Designing a minibinder against an acylphosphatase

This site poses a mixed chemical problem. Greasy aromatic rings share a short helix with positively charged arginines, and the neighbouring loops expose polar backbone, so a binder meets three kinds of chemistry in a small space. The target is an acylphosphatase from a Gemmatimonadota bacterium, and the binder is a helical protein of 83 residues. All structures and effects on binding here are computed, not measured.

Target sequence: MSQGASAPETRRAFRVVGRVQGVGFRWWAFRHARELGLHGTVRNARDGSVELQVAGPPEAVERFRALMAAGPPGANVRGVEDLGAPDRPLPPTFEIVG

Starting binder: MESKIEYLEEVVEDLEELARRYRGDRRKSRIYRRLARYLRRELERHRDDPDRLMDIFGKHFDAIESSGEPEGLEYLEEFLRQQ

Backbone model:
Amino acid sequence: MSQGASAPETRRAFRVVGRVQGVGFRWWAFRHARELGLHGTVRNARDGSVELQVAGPPEAVERFRALMAAGPPGANVRGVEDLGAPDRPLPPTFEIVG
Amino acid sequence: MESKIEYLEEVVEDLEELARRYRGDRRKSRIYRRLARYLRRELERHRDDPDRLMDIFGKHFDAIESSGEPEGLEYLEEFLRQQ
């Protein structure tokens, strides 16, 4: 099932806290975002968290949040903070930016 | 609930797909193909030790995740040359 770029969009930013760096979290997020038809960014933050900005169909964003709360094997997610909508447009693909 | 082995198999499959996607960029394609081959061998060699496999893959996650940048590619090339 493909999703068009013109589908209604929800935009959200998340901060994932826990033991979440060095376990392939950004790669795992990248894979799931592409499977769900989401665009946006993911990066490692200096405080040890992983920060994500995503946009896409509301149902896909909700599923993505649930996947981030679970994390890949090897991760230990303590929480997912909802940071609200990003202020600026997101890239048209999903990108690992840091 | 994805097991460690299933997750790592997906990482290898992702690298194999990247090698095919970048066949017009011989450097990237070769790096991804060789890394996938190396990691698949490690996965097969240590299938009964998922924690060791996570450690082996873990050495490369940052470089894989930044392979769109020169530093990530350079790291992977140097690592593969030593193998």

Every swap is made in the binder. Each design is built on and compared with the reference, meaning the best design so far, which at first is the starting binder.

Q: Is predicted binding preserved, improved, or reduced following E65D?

A: Greatly reduced. In the binder's third helix, E65 touches the target's G24, R26, W27 and I96, hydrogen bonds to the backbone of R26 and W27, and forms a salt bridge with R26. With aspartate, no reliable complex emerges. The charge is the same, so the side chain is probably one carbon too short.

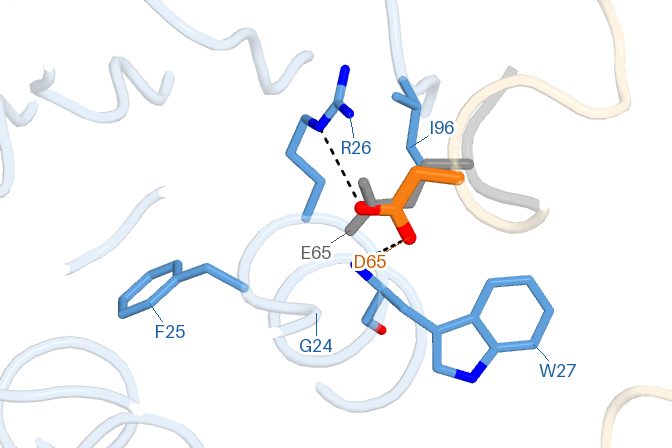
E65D beside the target's G24, R26, W27 and I96, with the old side chain gray, the new one orange and target residues blue. Each close-up shows one of several predicted models, with close polar atoms joined by dashes; some don't hold up in repeat predictions, and the text doesn't count them.

Q: Would K4M be a predicted step backward?

A: Yes, modelled binding worsens. K4, in the binder's first helix, rests against the target's P73, and methionine does the same. The contacts do not explain the loss.

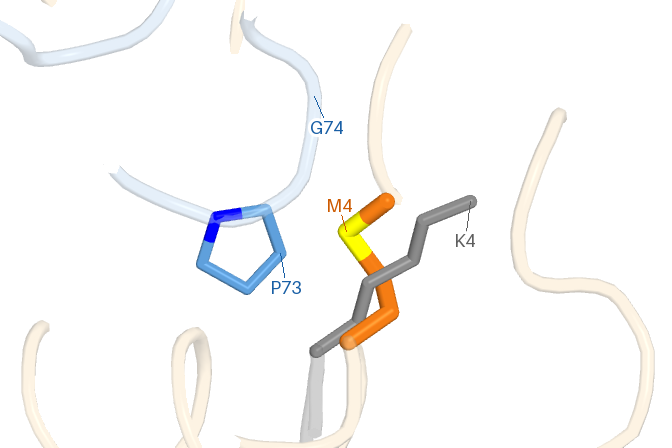
K4M near the target's P73 and G74.

Q: What is the computed verdict on F61I?

A: Very unfavourable. The binder's F61, in the third helix, lies against the target's V23 and G24, and isoleucine leaves the binder without a dependable pose. A flat ring may cover this loop in a way that a shorter, branched chain cannot.

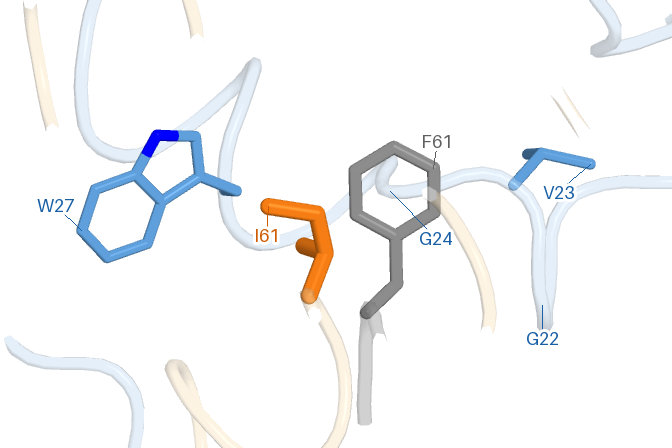
F61I laid onto the reference pose, with the target's G22, V23, G24 and W27.

Q: How does S66L affect predicted binding strength?

A: It increases. S66, in a binder loop just after the third helix, has no lasting contact with the target. Leucine reaches the target's G98, and the binder's E65 gains a hydrogen bond to the backbone of the target's F25. The larger nonpolar chain plausibly extends the interface and steadies its neighbour. S66L joins the reference.

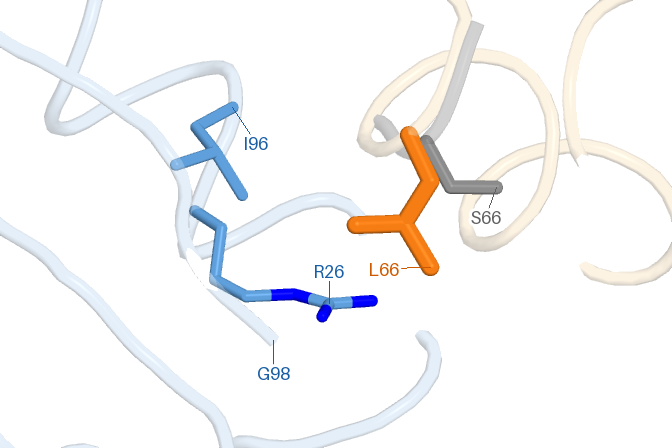
S66L with the target's R26, I96 and G98.

Q: Consider Y7E. Does it raise, lower, or preserve modelled binding?

A: It lowers it sharply. The binder's Y7, in the first helix, nestles against the target's W28, P72 and P73 and hydrogen bonds to the backbone of V23 and G24. Glutamate gives no trustworthy complex, probably because a charged chain cannot replace a ring among these nonpolar surfaces.

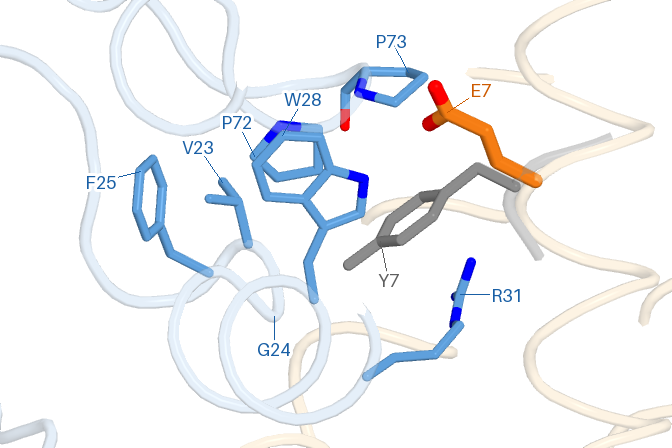
Y7E laid onto the reference pose, with the target's V23, G24, W28, P72 and P73.

Q: Would you expect S3V+E10W to destabilise the complex?

A: Yes, the predicted loss is large. Valine, in the binder's opening loop, leans on the target's P73, which serine only grazes. In the first helix, tryptophan touches the target's W28 and R31 but gives up E10's salt bridge to R31. The binder's E65 also loses the target's I96. New contacts evidently need not help, though neither swap can be blamed alone.

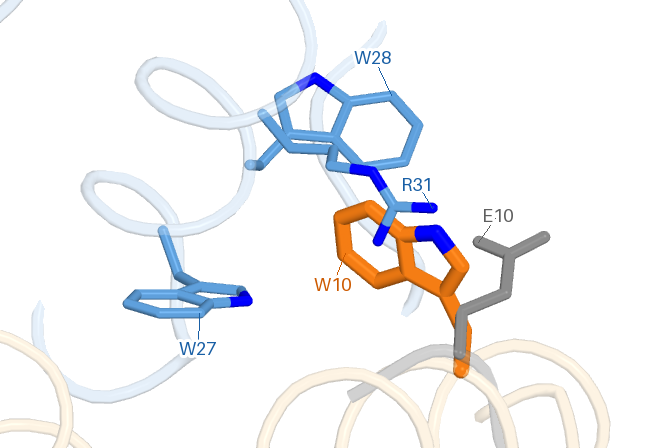
E10W with the target's W27, W28 and R31.

Q: Does E65K preserve, improve, or reduce predicted binding?

A: It reduces it severely, and no convincing pose remains. Lysine cannot accept the hydrogen bonds that glutamate takes from the target's F25, R26 and W27 backbone, and its positive charge would likely repel R26.

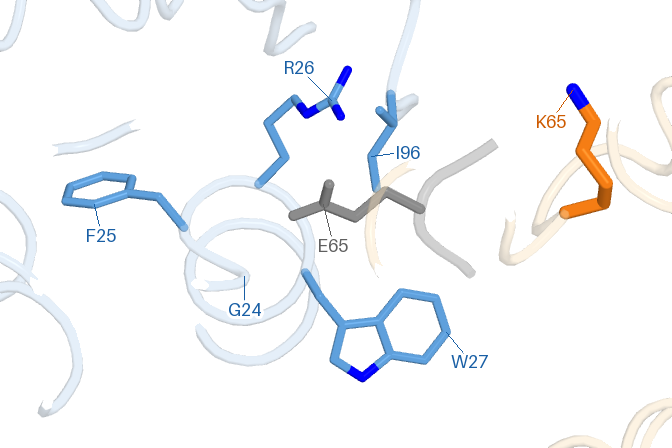
E65K laid onto the reference pose, with the target's F25, R26, W27 and I96.

Q: Would F61M+E65R be a step backward in the prediction?

A: Yes, a long one, with no reliable placement of the binder. Methionine removes the ring from the target's V23 and G24, while arginine replaces the acid paired with the target's R26. Both positions have already proved sensitive, so either swap could be responsible.

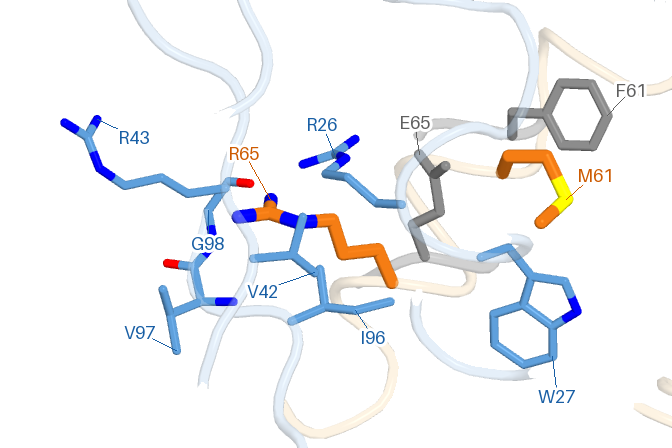
F61M+E65R laid onto the reference pose, with the target's R26, W27, I96 and G98.

Q: What is the computed verdict on E2R+S3E?

A: Unfavourable, with weaker binding predicted. In the binder's opening loop, E2 sits against the target's P73, whereas arginine only brushes it. Position 3 remains marginal. The loosened contact or the rearranged charges may matter, but the two swaps cannot be separated.

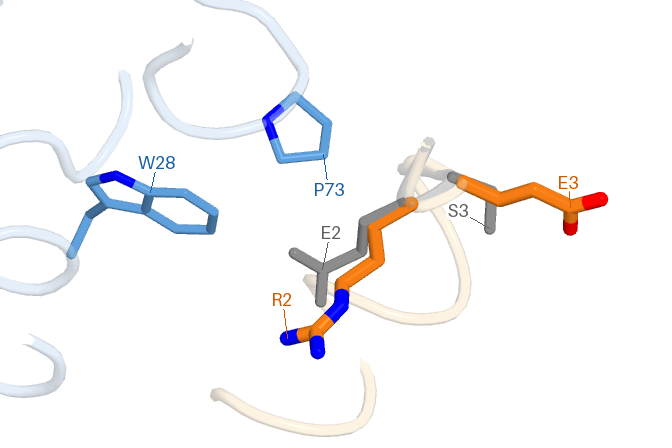
E2R+S3E near the target's W28 and P73.

Q: What impact does E2N+E65D have on predicted binding strength?

A: It falls steeply, and the complex is no longer confidently modelled. Asparagine replaces the glutamate beside the target's P73, and aspartate again shortens the acid facing the target's R26 and W27. E65D alone did as much to the starting binder, so it is the likely cause.

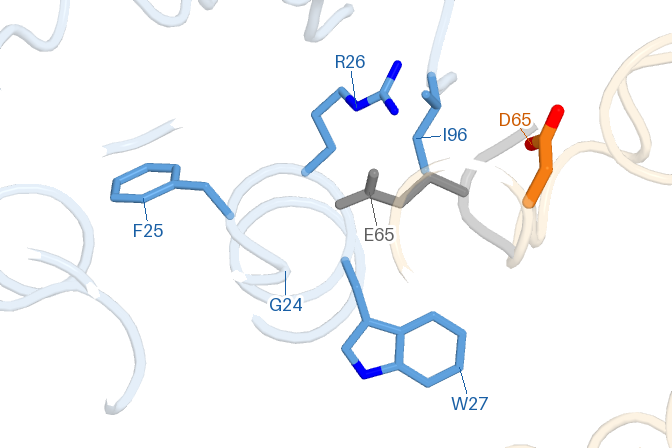
E65D with the target's F25, R26, W27 and I96.

Q: Consider S3T+Y7F. Does it raise, lower, or preserve modelled binding?

A: It raises it. Threonine, like serine, hardly meets the target's P73. Phenylalanine gives up tyrosine's hydrogen bonds to the target's V23 and G24, but keeps W28, P72 and P73 and lies against G24. The binder's E2 gains a hydrogen bond to the target's W28, while E65 loses its bond to the target's F25. The ring seems to matter more than the hydroxyl, although the gain belongs to the pair. Both swaps enter the reference.

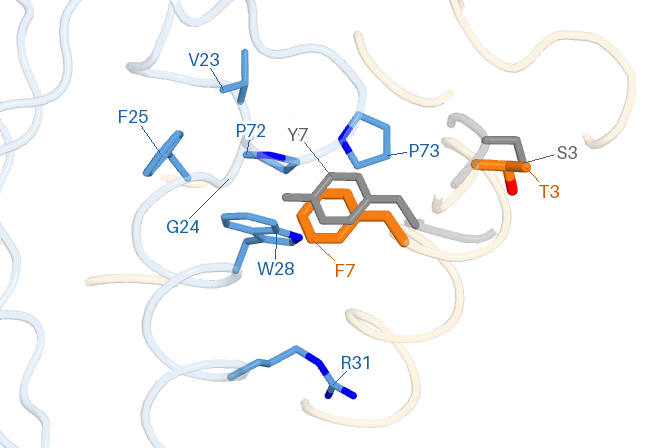
S3T+Y7F with the target's V23, G24, W28, P72 and P73.

Q: Would you expect T3M+E10Y to destabilise the complex?

A: Yes, strongly, according to the prediction. Methionine still only skims the target's P73, and tyrosine touches the target's R31 without the salt bridge. The binder's E2 loses the target's W28 and P73, and F7 loses the target's G24. A bulky ring at position 10 may displace the first helix, but position 3 again changes with it.

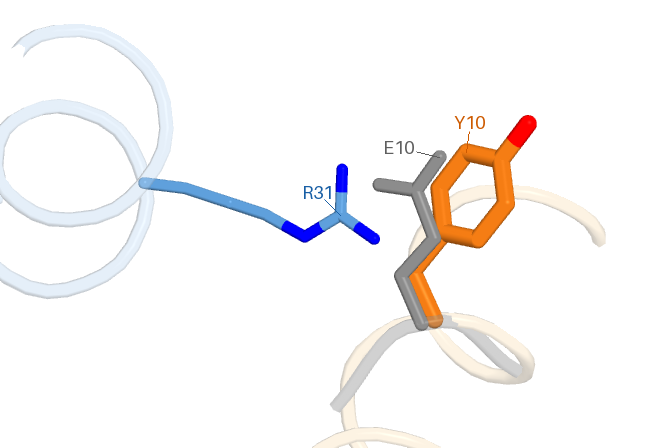
E10Y beside the target's R31.

Q: Is predicted binding preserved, improved, or reduced following D14S?

A: Reduced. The binder's D14, in the first helix, touches the target's W27 and R31, hydrogen bonding to the former and forming a salt bridge with the latter. Serine keeps only a simple contact with W27, apparently offering nothing in return for the lost polar interactions.

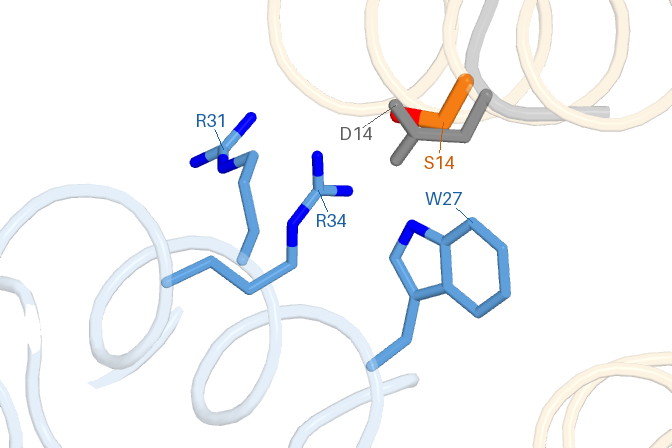
D14S with the target's W27, R31 and R34.

Q: Would F61G be a predicted step backward?

A: Yes, a major one. Glycine removes the side chain covering the target's V23 and G24, and no credible pose results. It may loosen the binder's helix too, but the similar result with isoleucine suggests that the ring itself matters.

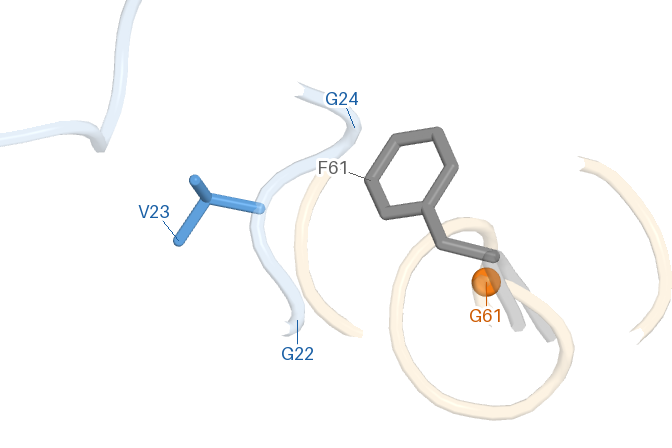
F61G with the target's G22, V23 and G24.

Q: What is the computed verdict on M54L+E65T?

A: Strongly unfavourable, with no dependable complex. M54, in the binder's third helix, only grazes the target's V23, P73 and G74. Threonine lacks the length and charge with which E65 engages the target's R26 and W27, making it the likelier culprit, though M54L is not tested alone.

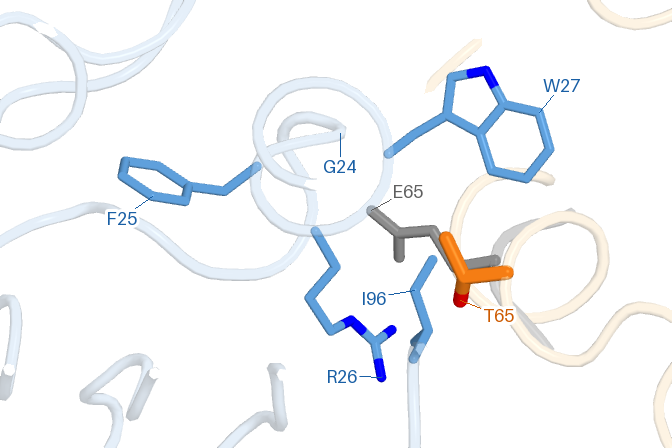
E65T laid onto the reference pose, with the target's G24, R26, W27 and I96.

Q: How does F7Y+E65G affect predicted binding strength?

A: It drops drastically, leaving the binder's position uncertain. Tyrosine returns to the patch around the target's W28, P72 and P73, where earlier references accommodate it. That points to glycine, which removes the whole side chain that engages the target's R26 and W27.

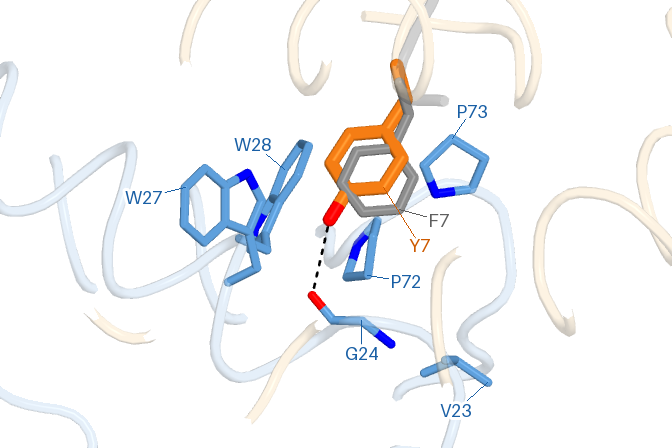
F7Y with the target's G24, W28, P72 and P73.

Q: Consider D14W. Does it raise, lower, or preserve modelled binding?

A: It raises it greatly. Tryptophan gives up aspartate's hydrogen bond and salt bridge but lies against the target's W27 and F30. The binder's F7, E10 and V11 now also reach the target's W27, while L18 leaves it. The binder's E2 loses its hydrogen bond to the target's W28, and E10 no longer presses against the target's R31, though their salt bridge remains. Unlike serine, the large ring seems to more than repay the polar losses by burying aromatic surface. D14W joins the reference.

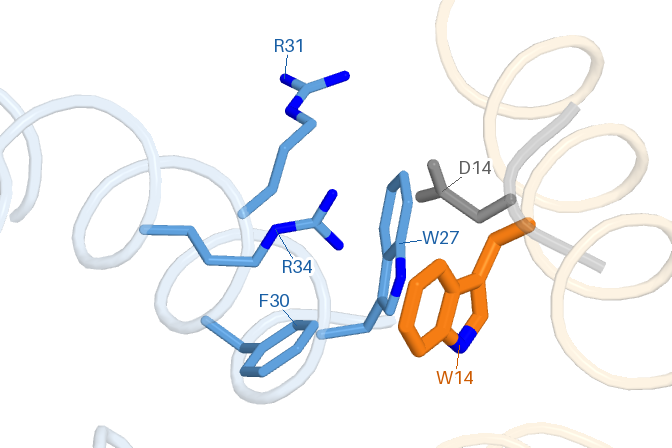
D14W with the target's W27, F30, R31 and R34.

Q: Would you expect F7A to destabilise the complex?

A: Yes, the predicted damage is severe. The binder's F7 now touches the target's G24, W27, W28, P72 and P73, and alanine yields no reliable pose. A methyl group is presumably too small to span these surfaces.

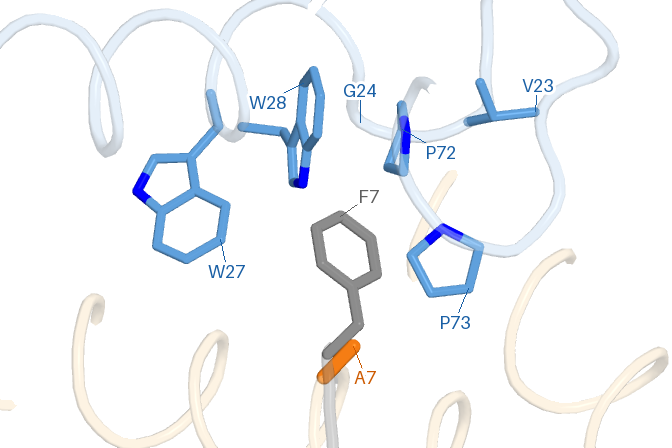
F7A laid onto the reference pose, with the target's G24, W27, W28, P72 and P73.

Q: Does E10N+E17Q preserve, improve, or reduce predicted binding?

A: It roughly preserves it. Asparagine keeps the contact with the target's W27 but loses the salt bridge to R31. Position 17, also in the first helix, stays clear of the target, and the binder's M54 slips off the target's V23. The bridge appears dispensable in this setting, and the reference is unchanged.

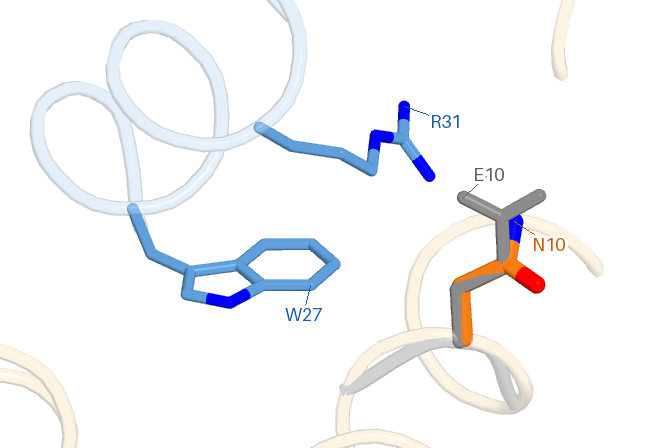
E10N with the target's W27 and R31.

The best design overall carries S3T+Y7F+D14W+S66L. It has a confidently modelled interface and is predicted to bind far better than the starting binder.

Final binder: METKIEFLEEVVEWLEELARRYRGDRRKSRIYRRLARYLRRELERHRDDPDRLMDIFGKHFDAIELSGEPEGLEYLEEFLRQQ

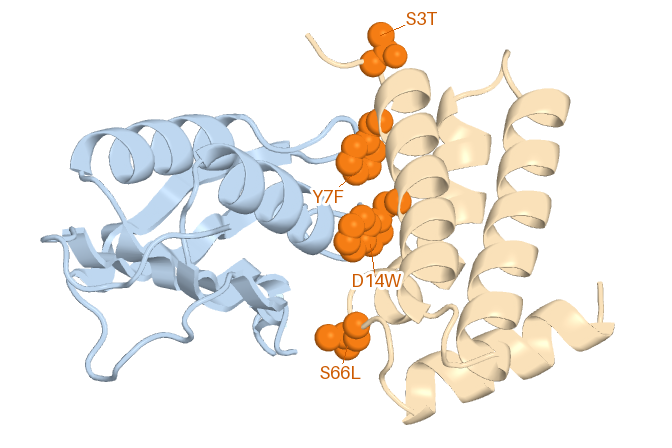
The final complex, with the target pale blue, the binder pale orange and the side chains that differ from the start as orange spheres.

For this target, the predictions favour aromatic rings arranged around one precisely placed acid. Binder position 65 wants glutamate, which reaches both the backbone at the target's F25 to W27 and the charge of R26. Every design with a shorter, neutral or positive residue there loses its pose. Position 7 wants a ring against the target's W28, P72 and P73, with phenylalanine in the best design, and position 61 wants phenylalanine over the target's V23 and G24. The largest predicted gain comes from tryptophan at position 14, against the target's W27 and F30. Leucine at position 66 adds contact with the target's I96 and G98.

The predictions argue against removing the rings at binder positions 7 and 61, and against serine at 14 or methionine at 4. Large aromatics at 10 and the E2R+S3E combination also look unpromising, though that evidence comes from paired swaps. Salt bridges to the target's R31 appear negotiable, provided its neighbouring aromatic surface is well covered.